# Reading a Strand-Rich Interface: A Minibinder Against a NIL Domain

The target is a NIL domain-containing protein from Verrucomicrobiota, and the binder is an 87-residue minibinder. Binding effects here come from a computer model's judgement of the interface: structures and outcomes alike are computed, not measured, and whether any of these designs really binds is unknown.

Target sequence: MPSPKKKPAAPSDAKAEPKLPPDPRQSKSRLWLTFPAPLITRPVIWELGQKFKVVFNLRQVSVGKDIGIVCLELDGARSEIRAAINWLESLGIEVEPVEISVLES

Starting binder sequence: SNNHYYLRVNMKAKKGDEEVYIFIRVIPLGGKYVIHAWKQDKDGEPKILATKTAKTKKEAEKIVEEIIEEIKKEYDEVEILEYKFYN

Structure prediction before any mutation:
């Protein structure tokens, strides 16, 4: 049974919470992201995958010179998805859920 | 999250056995208005129908009406379920 902690020093990326999987279960959220022009050339989706413990999936993409619109599906803990949404909004990205709320009330 | 809509339109459209829900959103962003329209089938899978920008509220409203008229040409039955302005 290996007791010694032989991990390298990783001081600055240690702002992490415990690495236990969340309980309750994984959830999925499908989101419309609207990118203002300055953010079109920034690798926002890659950054999101690096910052948050979520699996992402691109369902639709429409990217032009003036605007980018992406349908992004996130699979992860609800707290991780909320954190990702807050971060996206902090960059100036508009986020709207892809839900048929009018149909189901 | 605090989504800021200027206008939301929700529609139901039918052609033969195809039944879809259509959504149009007008979002103020970056000093202009983004107009995004999409449809979802019974499985909820989204497909983009239009993405446009406008400099003014009136221009955005005209674009929304043009999108609605194109939808009415595409489908046999179209019902407006919600048409709501925000401030």

The starting design meets the target mainly through its strands 2, 3 and 4. On strand 2, the binder's Arg25 forms a salt bridge with the target's Glu96, while Ile27 and Leu29 lie against Glu94, Thr34 and Pro36. On strand 3, His36 and Trp38 rest on the target's Trp32. The loop that follows brings Glu45 to the target's Arg30 and Arg59 and sets Pro46 against Trp32. Strand 4 adds Ile48, beside Trp32 and Gln60, and Thr51 and Thr53, near Ile69 and Ile67.

Each variant below is compared with the current lead, which changes only when a variant is predicted to beat it.

## Helix 1 and strand 4

The first variant is E65K. Glu65 sits on the binder's helix 1 and has no steady contact with the target. Benchmarked against the current lead, the E65K variant is predicted to rank about equally for binding, so the lead stays as it was. Lys65 makes no steady contact either, which probably explains why reversing the charge matters so little.

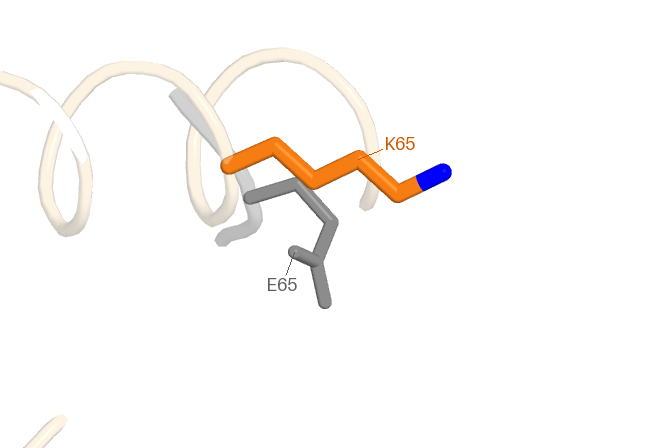
E65K on the binder's helix 1, old side chain in gray and new one in orange, with no target residue close enough to be drawn in blue. In every panel, a dashed line is a polar contact in that particular model; a bond that most other predictions lack is treated as absent in the text.

Next comes T51V, on strand 4. Thr51 hydrogen-bonds to the target's Ser62 and lies against Ile69. Versus the current lead, T51V is predicted to bind better, and it becomes the new lead. Val51 gives up the hydrogen bond but keeps its place against Ile69. A fully nonpolar side chain probably suits that greasy neighbor better.

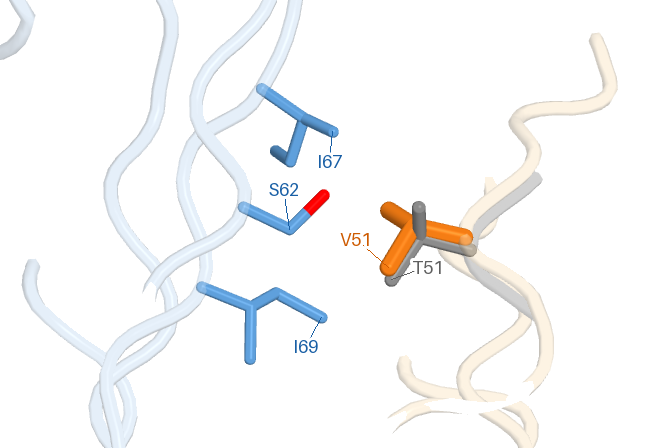
T51V beside the target's Ser62, Ile67 and Ile69.

Y5M/L29N/V34I/I48H spreads its swaps across the interface. Tyr5 hydrogen-bonds to Glu96, Leu29 lies against Thr34 and Pro36, Val34 touches Thr34 and Ile67, and Ile48 covers Trp32 and Gln60. Y5M/L29N/V34I/I48H may render the binder far less potent at binding the target than the current lead, by the model's prediction, and the lead is kept. Met5 and Ile34 have only marginal contact, while Asn29 hydrogen-bonds to the backbone of Phe35. His48 still reaches Trp32 and Gln60, and adds Ser62 and Ile69. Weaker contacts at positions 5 and 34 may contribute, but the four swaps can't be separated.

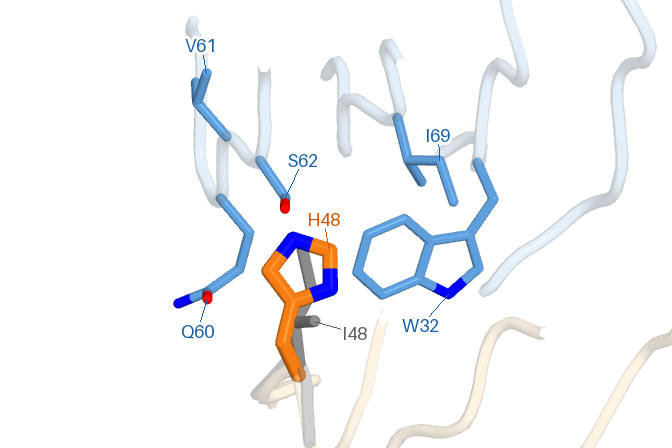
I48H, one of the four swaps, near the target's Trp32, Gln60, Ser62 and Ile69.

## The loop at Pro46 and strand 3

P46R changes the loop between strands 3 and 4, where Pro46 rests against the target's Trp32 and Val98. Benchmarked against the current lead, the P46R variant is predicted to rank far lower for binding, and the lead stands. The model can't settle on a position for Arg46, so its contacts can't be read. A likely problem is trading a compact nonpolar residue for a long, charged one, with the target's own Arg30 nearby.

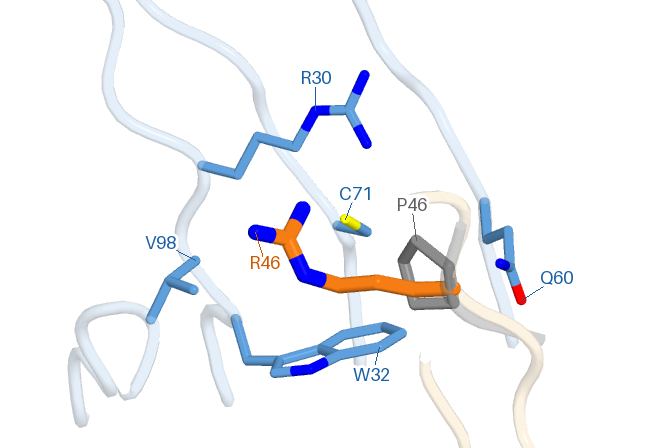
P46R in the loop facing the target's Arg30, Trp32 and Val98.

H36I/W38L replaces two strand 3 residues that lie against Trp32; His36 also touches Ile69. Versus the current lead, H36I/W38L is predicted to bind far worse, and it is not carried forward. Ile36 and Leu38 keep those same contacts, but the whole binder shifts, and Leu29 loses its hold on Thr34 and Pro36. Losing two aromatic rings beside a tryptophan may be part of the cause, though the pair doesn't show which swap matters more.

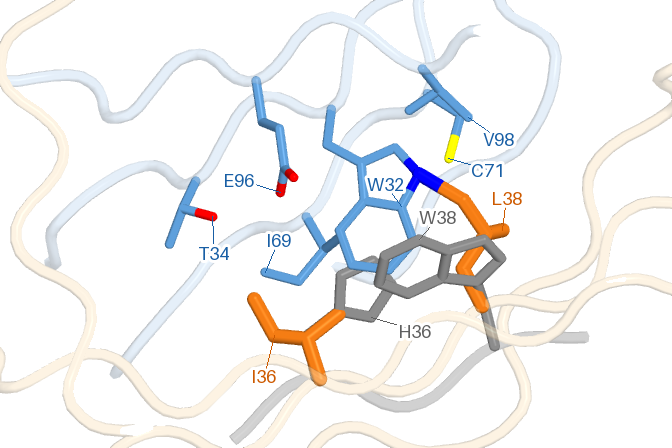
H36I/W38L on strand 3, near the target's Trp32 and Ile69.

K32Y/V34H/E45D/I48L covers strands 3 and 4 and the loop between them. Lys32 has slight contact with the target's Asp66, Val34 touches Thr34 and Ile67, Glu45 forms salt bridges with Arg30 and Arg59, and Ile48 lies against Trp32 and Gln60. K32Y/V34H/E45D/I48L may render the binder far less potent at binding the target than the current lead, the model predicts, so the lead remains. Asp45 keeps both salt bridges, but Tyr32 has no steady contact, His34 keeps only Ile67, and Leu48 swaps Gln60 for Ile69. The binder also shifts. Polar His34 may suit its nonpolar surroundings poorly, but no single swap can be blamed.

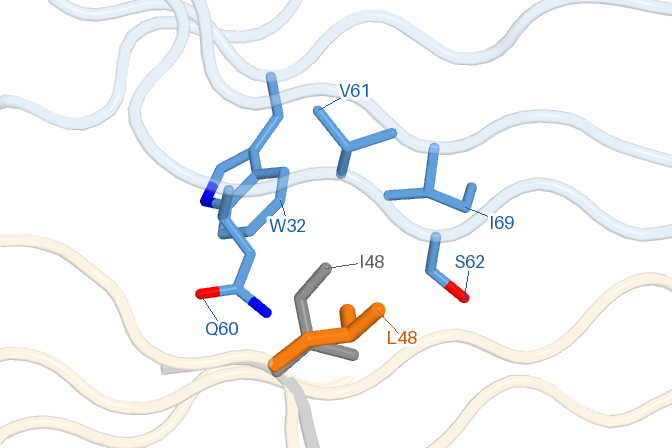
I48L, one of the four swaps, near the target's Trp32, Gln60 and Ile69.

## Strand 2, strand 4 and the loop at position 30

R25Y/I27S sits on strand 2, facing acidic residues of the target. Arg25 pairs with Glu96, and Ile27 lies against Glu94. Benchmarked against the current lead, the R25Y/I27S variant is predicted to rank about equally for binding, and the lead is unchanged. Tyr25 hydrogen-bonds to Glu99 instead, while Ser27 has no steady contact. The new hydrogen bond may partly make up for the lost salt bridge.

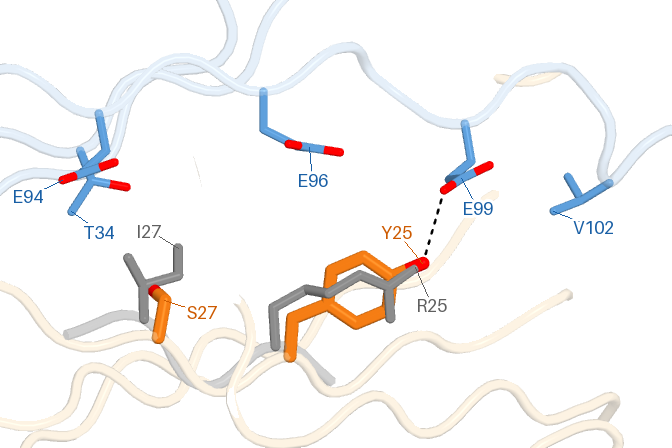
R25Y/I27S near the target's Glu94, Glu96 and Glu99.

I48Y returns to strand 4. Ile48 lies against Trp32 and Gln60, and its backbone hydrogen-bonds to Gln60. Versus the current lead, I48Y is predicted to bind far worse, and it is dropped. The backbone hydrogen bond survives, but the side chain now rests on Ser62 and no longer on Trp32 or Gln60. Tyrosine is probably too bulky for the place isoleucine fills.

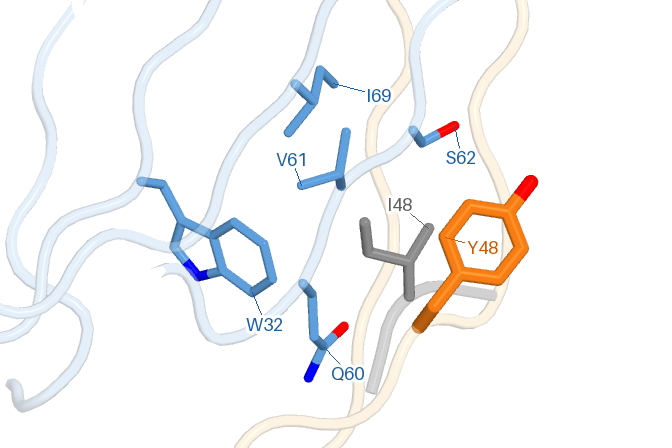
I48Y on strand 4, near the target's Trp32, Gln60 and Ser62.

Y5N/P28R/G30D/E65K combines four swaps. Tyr5 hydrogen-bonds to Glu96; Pro28, Gly30 and Glu65 have no steady contact. Y5N/P28R/G30D/E65K may render the binder more potent at binding the target than the current lead, by the model's prediction, and all four swaps are carried forward. Asp30 now lies against Pro36 and hydrogen-bonds to the backbone of Ala37. Asn5, Arg28 and Lys65 make no steady contact. The gain may come from Asp30, the only one of the four to pick up contacts, but it was never tested alone.

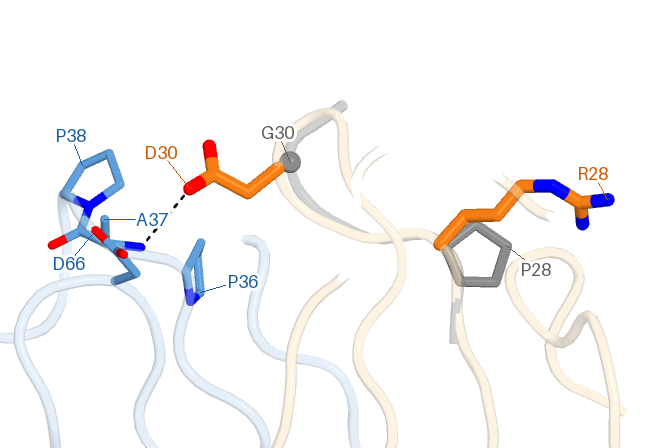
G30D and P28R, two of the four swaps, near the target's Pro36 and Ala37.

## Along strand 2 and its neighbors

I27N changes a residue that lies against the target's Thr34 and Glu94. Benchmarked against the current lead, the I27N variant is predicted to rank about equally for binding, and the lead stays. Asn27 has only marginal contact, with Glu96. The contacts don't fully explain why this loss costs so little.

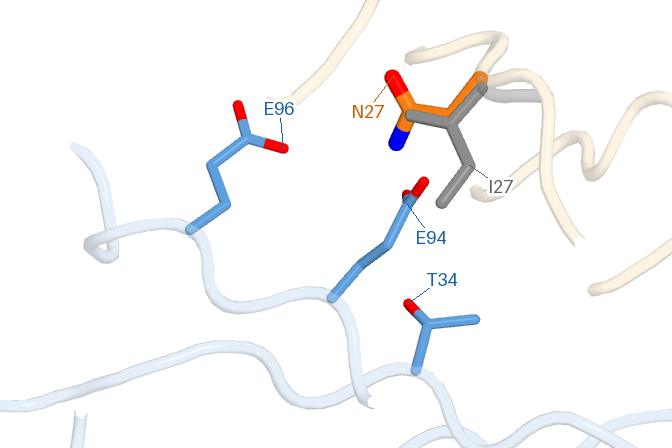
I27N near the target's Thr34, Glu94 and Glu96.

L29Q/E82Q pairs a strand 2 swap with one on strand 5. Leu29 lies against Thr34 and Pro36; Glu82 only grazes Val102. Versus the current lead, L29Q/E82Q is predicted to bind about equally well, so nothing changes. Gln29 stays against Pro36 and hydrogen-bonds to the backbone of Thr34 and Gly92, which may offset the lost nonpolar contact. Gln82 has no steady contact.

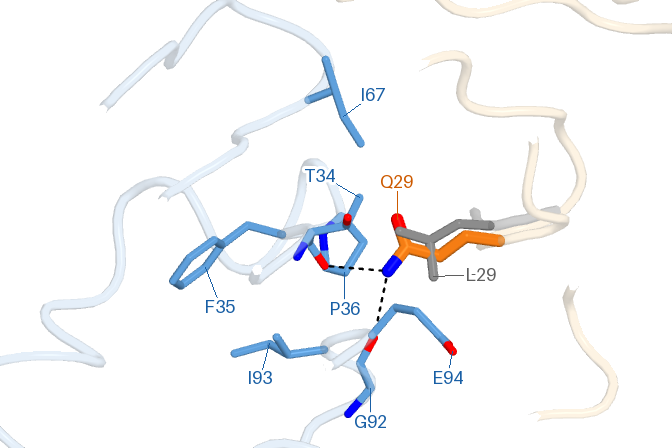
L29Q near the target's Thr34, Pro36 and Gly92.

L29A/E45R/P46L/K47S alters strand 2 and the stretch from the loop into strand 4. Leu29 holds Thr34 and Pro36, Glu45 forms a salt bridge with Arg59, Pro46 rests on Trp32, and Lys47 grazes Gln60. L29A/E45R/P46L/K47S may render the binder far less potent at binding the target than the current lead, the model predicts, and the lead is kept. Ala29 and Ser47 have only slight contact, Arg45 has none that is steady, and Leu46 moves to Cys71. Putting a positive charge near the target's arginines is a plausible fault, but one of several.

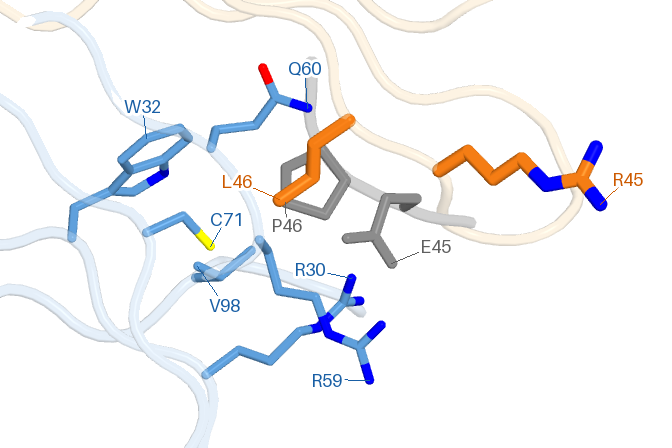
P46L and E45R, two of the four swaps, near the target's Arg30, Trp32, Arg59 and Cys71.

R8P/Y21R/I27A/K32E affects strands 1, 2 and 3. Arg8 forms a salt bridge with Glu99, Tyr21 grazes Glu104, Ile27 lies against Thr34 and Glu94, and Lys32 rests on Asp66. Benchmarked against the current lead, the R8P/Y21R/I27A/K32E variant is predicted to rank far lower for binding, and it goes no further. Pro8 and Glu32 have no steady contact, Arg21 and Ala27 have little, and Arg25 loses its salt bridge with Glu96. Removing positive charge opposite an acidic surface probably hurts, though the swaps can't be told apart.

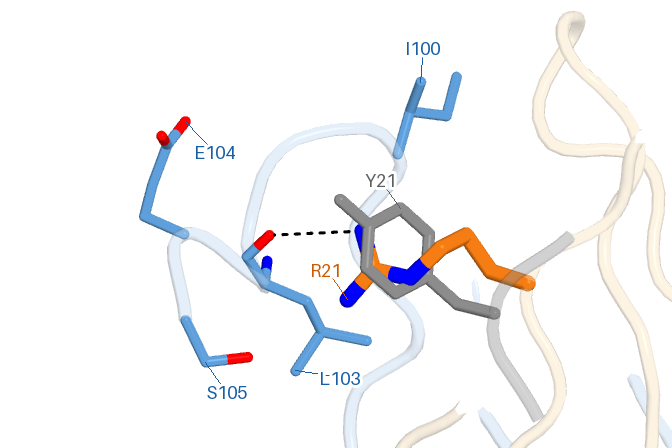
Y21R, one of the four swaps, near the target's Ile100, Glu104 and Ser105.

## Strand 5, Pro46 and position 38

L81K is on strand 5, where Leu81 lies against the target's Leu103. Versus the current lead, L81K is predicted to bind about equally well, leaving the lead in place. Lys81 has no steady contact, so the leucine's contact probably contributed little.

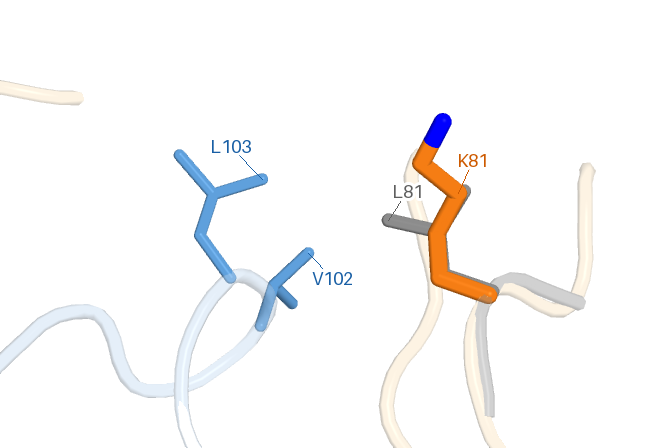
L81K near the target's Val102 and Leu103.

E82D shortens the neighboring side chain, which only brushes Val102. E82D may render the binder about equally potent at binding the target relative to the current lead, by the model's prediction, and the lead holds. Asp82 has no steady contact; there was probably little to lose.

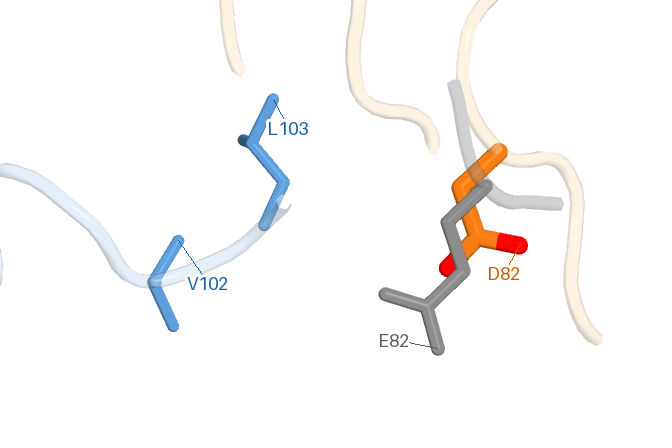
E82D near the target's Val102 and Leu103.

P46S revisits the loop proline, which rests against Trp32. Benchmarked against the current lead, the P46S variant is predicted to rank far lower for binding, and the lead stays. The backbone of Ser46 hydrogen-bonds to Gln60, but the contact with Trp32 is gone. A small polar side chain probably can't replace proline's nonpolar surface.

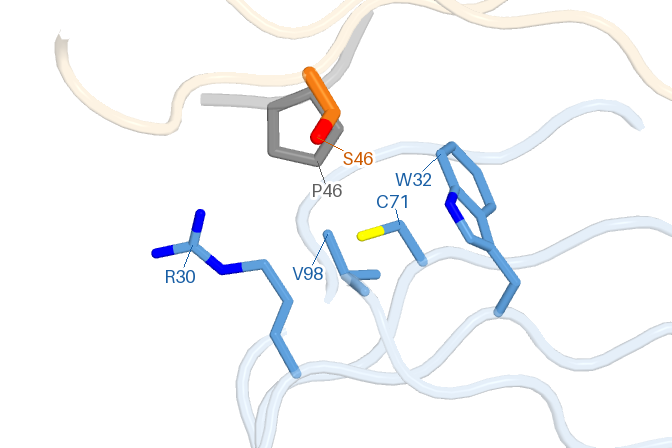
P46S near the target's Arg30, Trp32 and Val98.

W38Y/E82K joins a strand 3 swap to one on strand 5. Trp38 lies against the target's Trp32, and Glu82 grazes Val102. Versus the current lead, W38Y/E82K is predicted to bind better, and both swaps are carried forward. Tyr38 stays against Trp32, hydrogen-bonds to it, and also hydrogen-bonds to the backbone of Glu99. Lys82 has no steady contact. Tyrosine's mix of aromatic ring and polar group probably helps, though the two swaps were not separated.

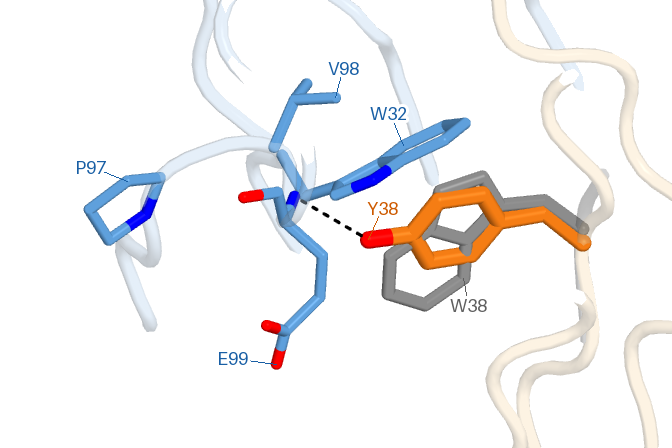
W38Y near the target's Trp32, Val98 and Glu99.

## The complete design

W38Y/E82K is the last variant and the overall best, predicted to bind far better than the starting design. It carries Y5N, P28R, G30D, W38Y, T51V, E65K and E82K.

Final binder sequence: SNNHNYLRVNMKAKKGDEEVYIFIRVIRLDGKYVIHAYKQDKDGEPKILAVKTAKTKKEAEKIVKEIIEEIKKEYDEVEILKYKFYN

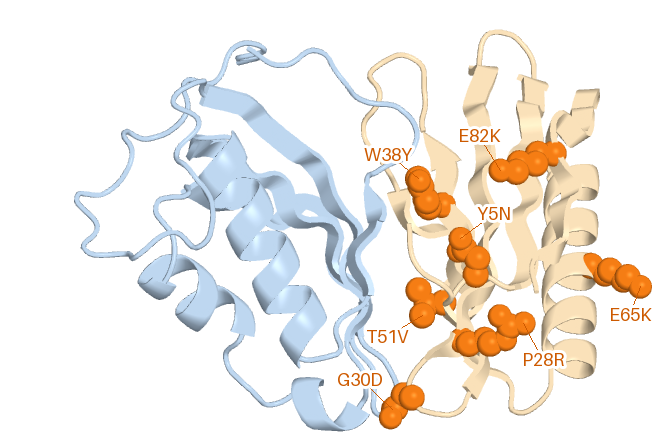
The whole final complex, target in pale blue and binder in pale orange, with the side chains that differ from the start as orange spheres.

## What this target wants from a binder

The predictions favor a compact, nonpolar center around the target's Trp32. Position 46 is the clearest case: proline is favored, and arginine and serine each fail alone. Leucine also fails, but only in company. At position 48, isoleucine is favored and tyrosine alone is heavily penalized; histidine and leucine appear only in losing groups. At position 51, valine beats threonine beside Ile69.

Position 38 seems to want an aromatic residue, ideally one that can also hydrogen-bond. Tyrosine is in the best design, while leucine appears in a poor one, each alongside another swap.

Around this center, charge should complement the target. An acidic residue at 45 suits Arg30 and Arg59, and basic residues at 8 and 32 suit Glu96, Glu99 and Asp66. The evidence against changing these comes only from grouped swaps. Arg25 fits the same pattern, yet tyrosine there, paired with I27S, costs little. Asp30 is a promising addition near Pro36 and Ala37, also untested alone.

Some positions are forgiving. Asparagine is tolerated at 27, and glutamine at 29 when paired with E82Q. Positions 65, 81 and 82 accept changes with little predicted effect. The main things to avoid are bulk at 48, polar or charged replacements for Pro46, and, more tentatively, positive charge at 45.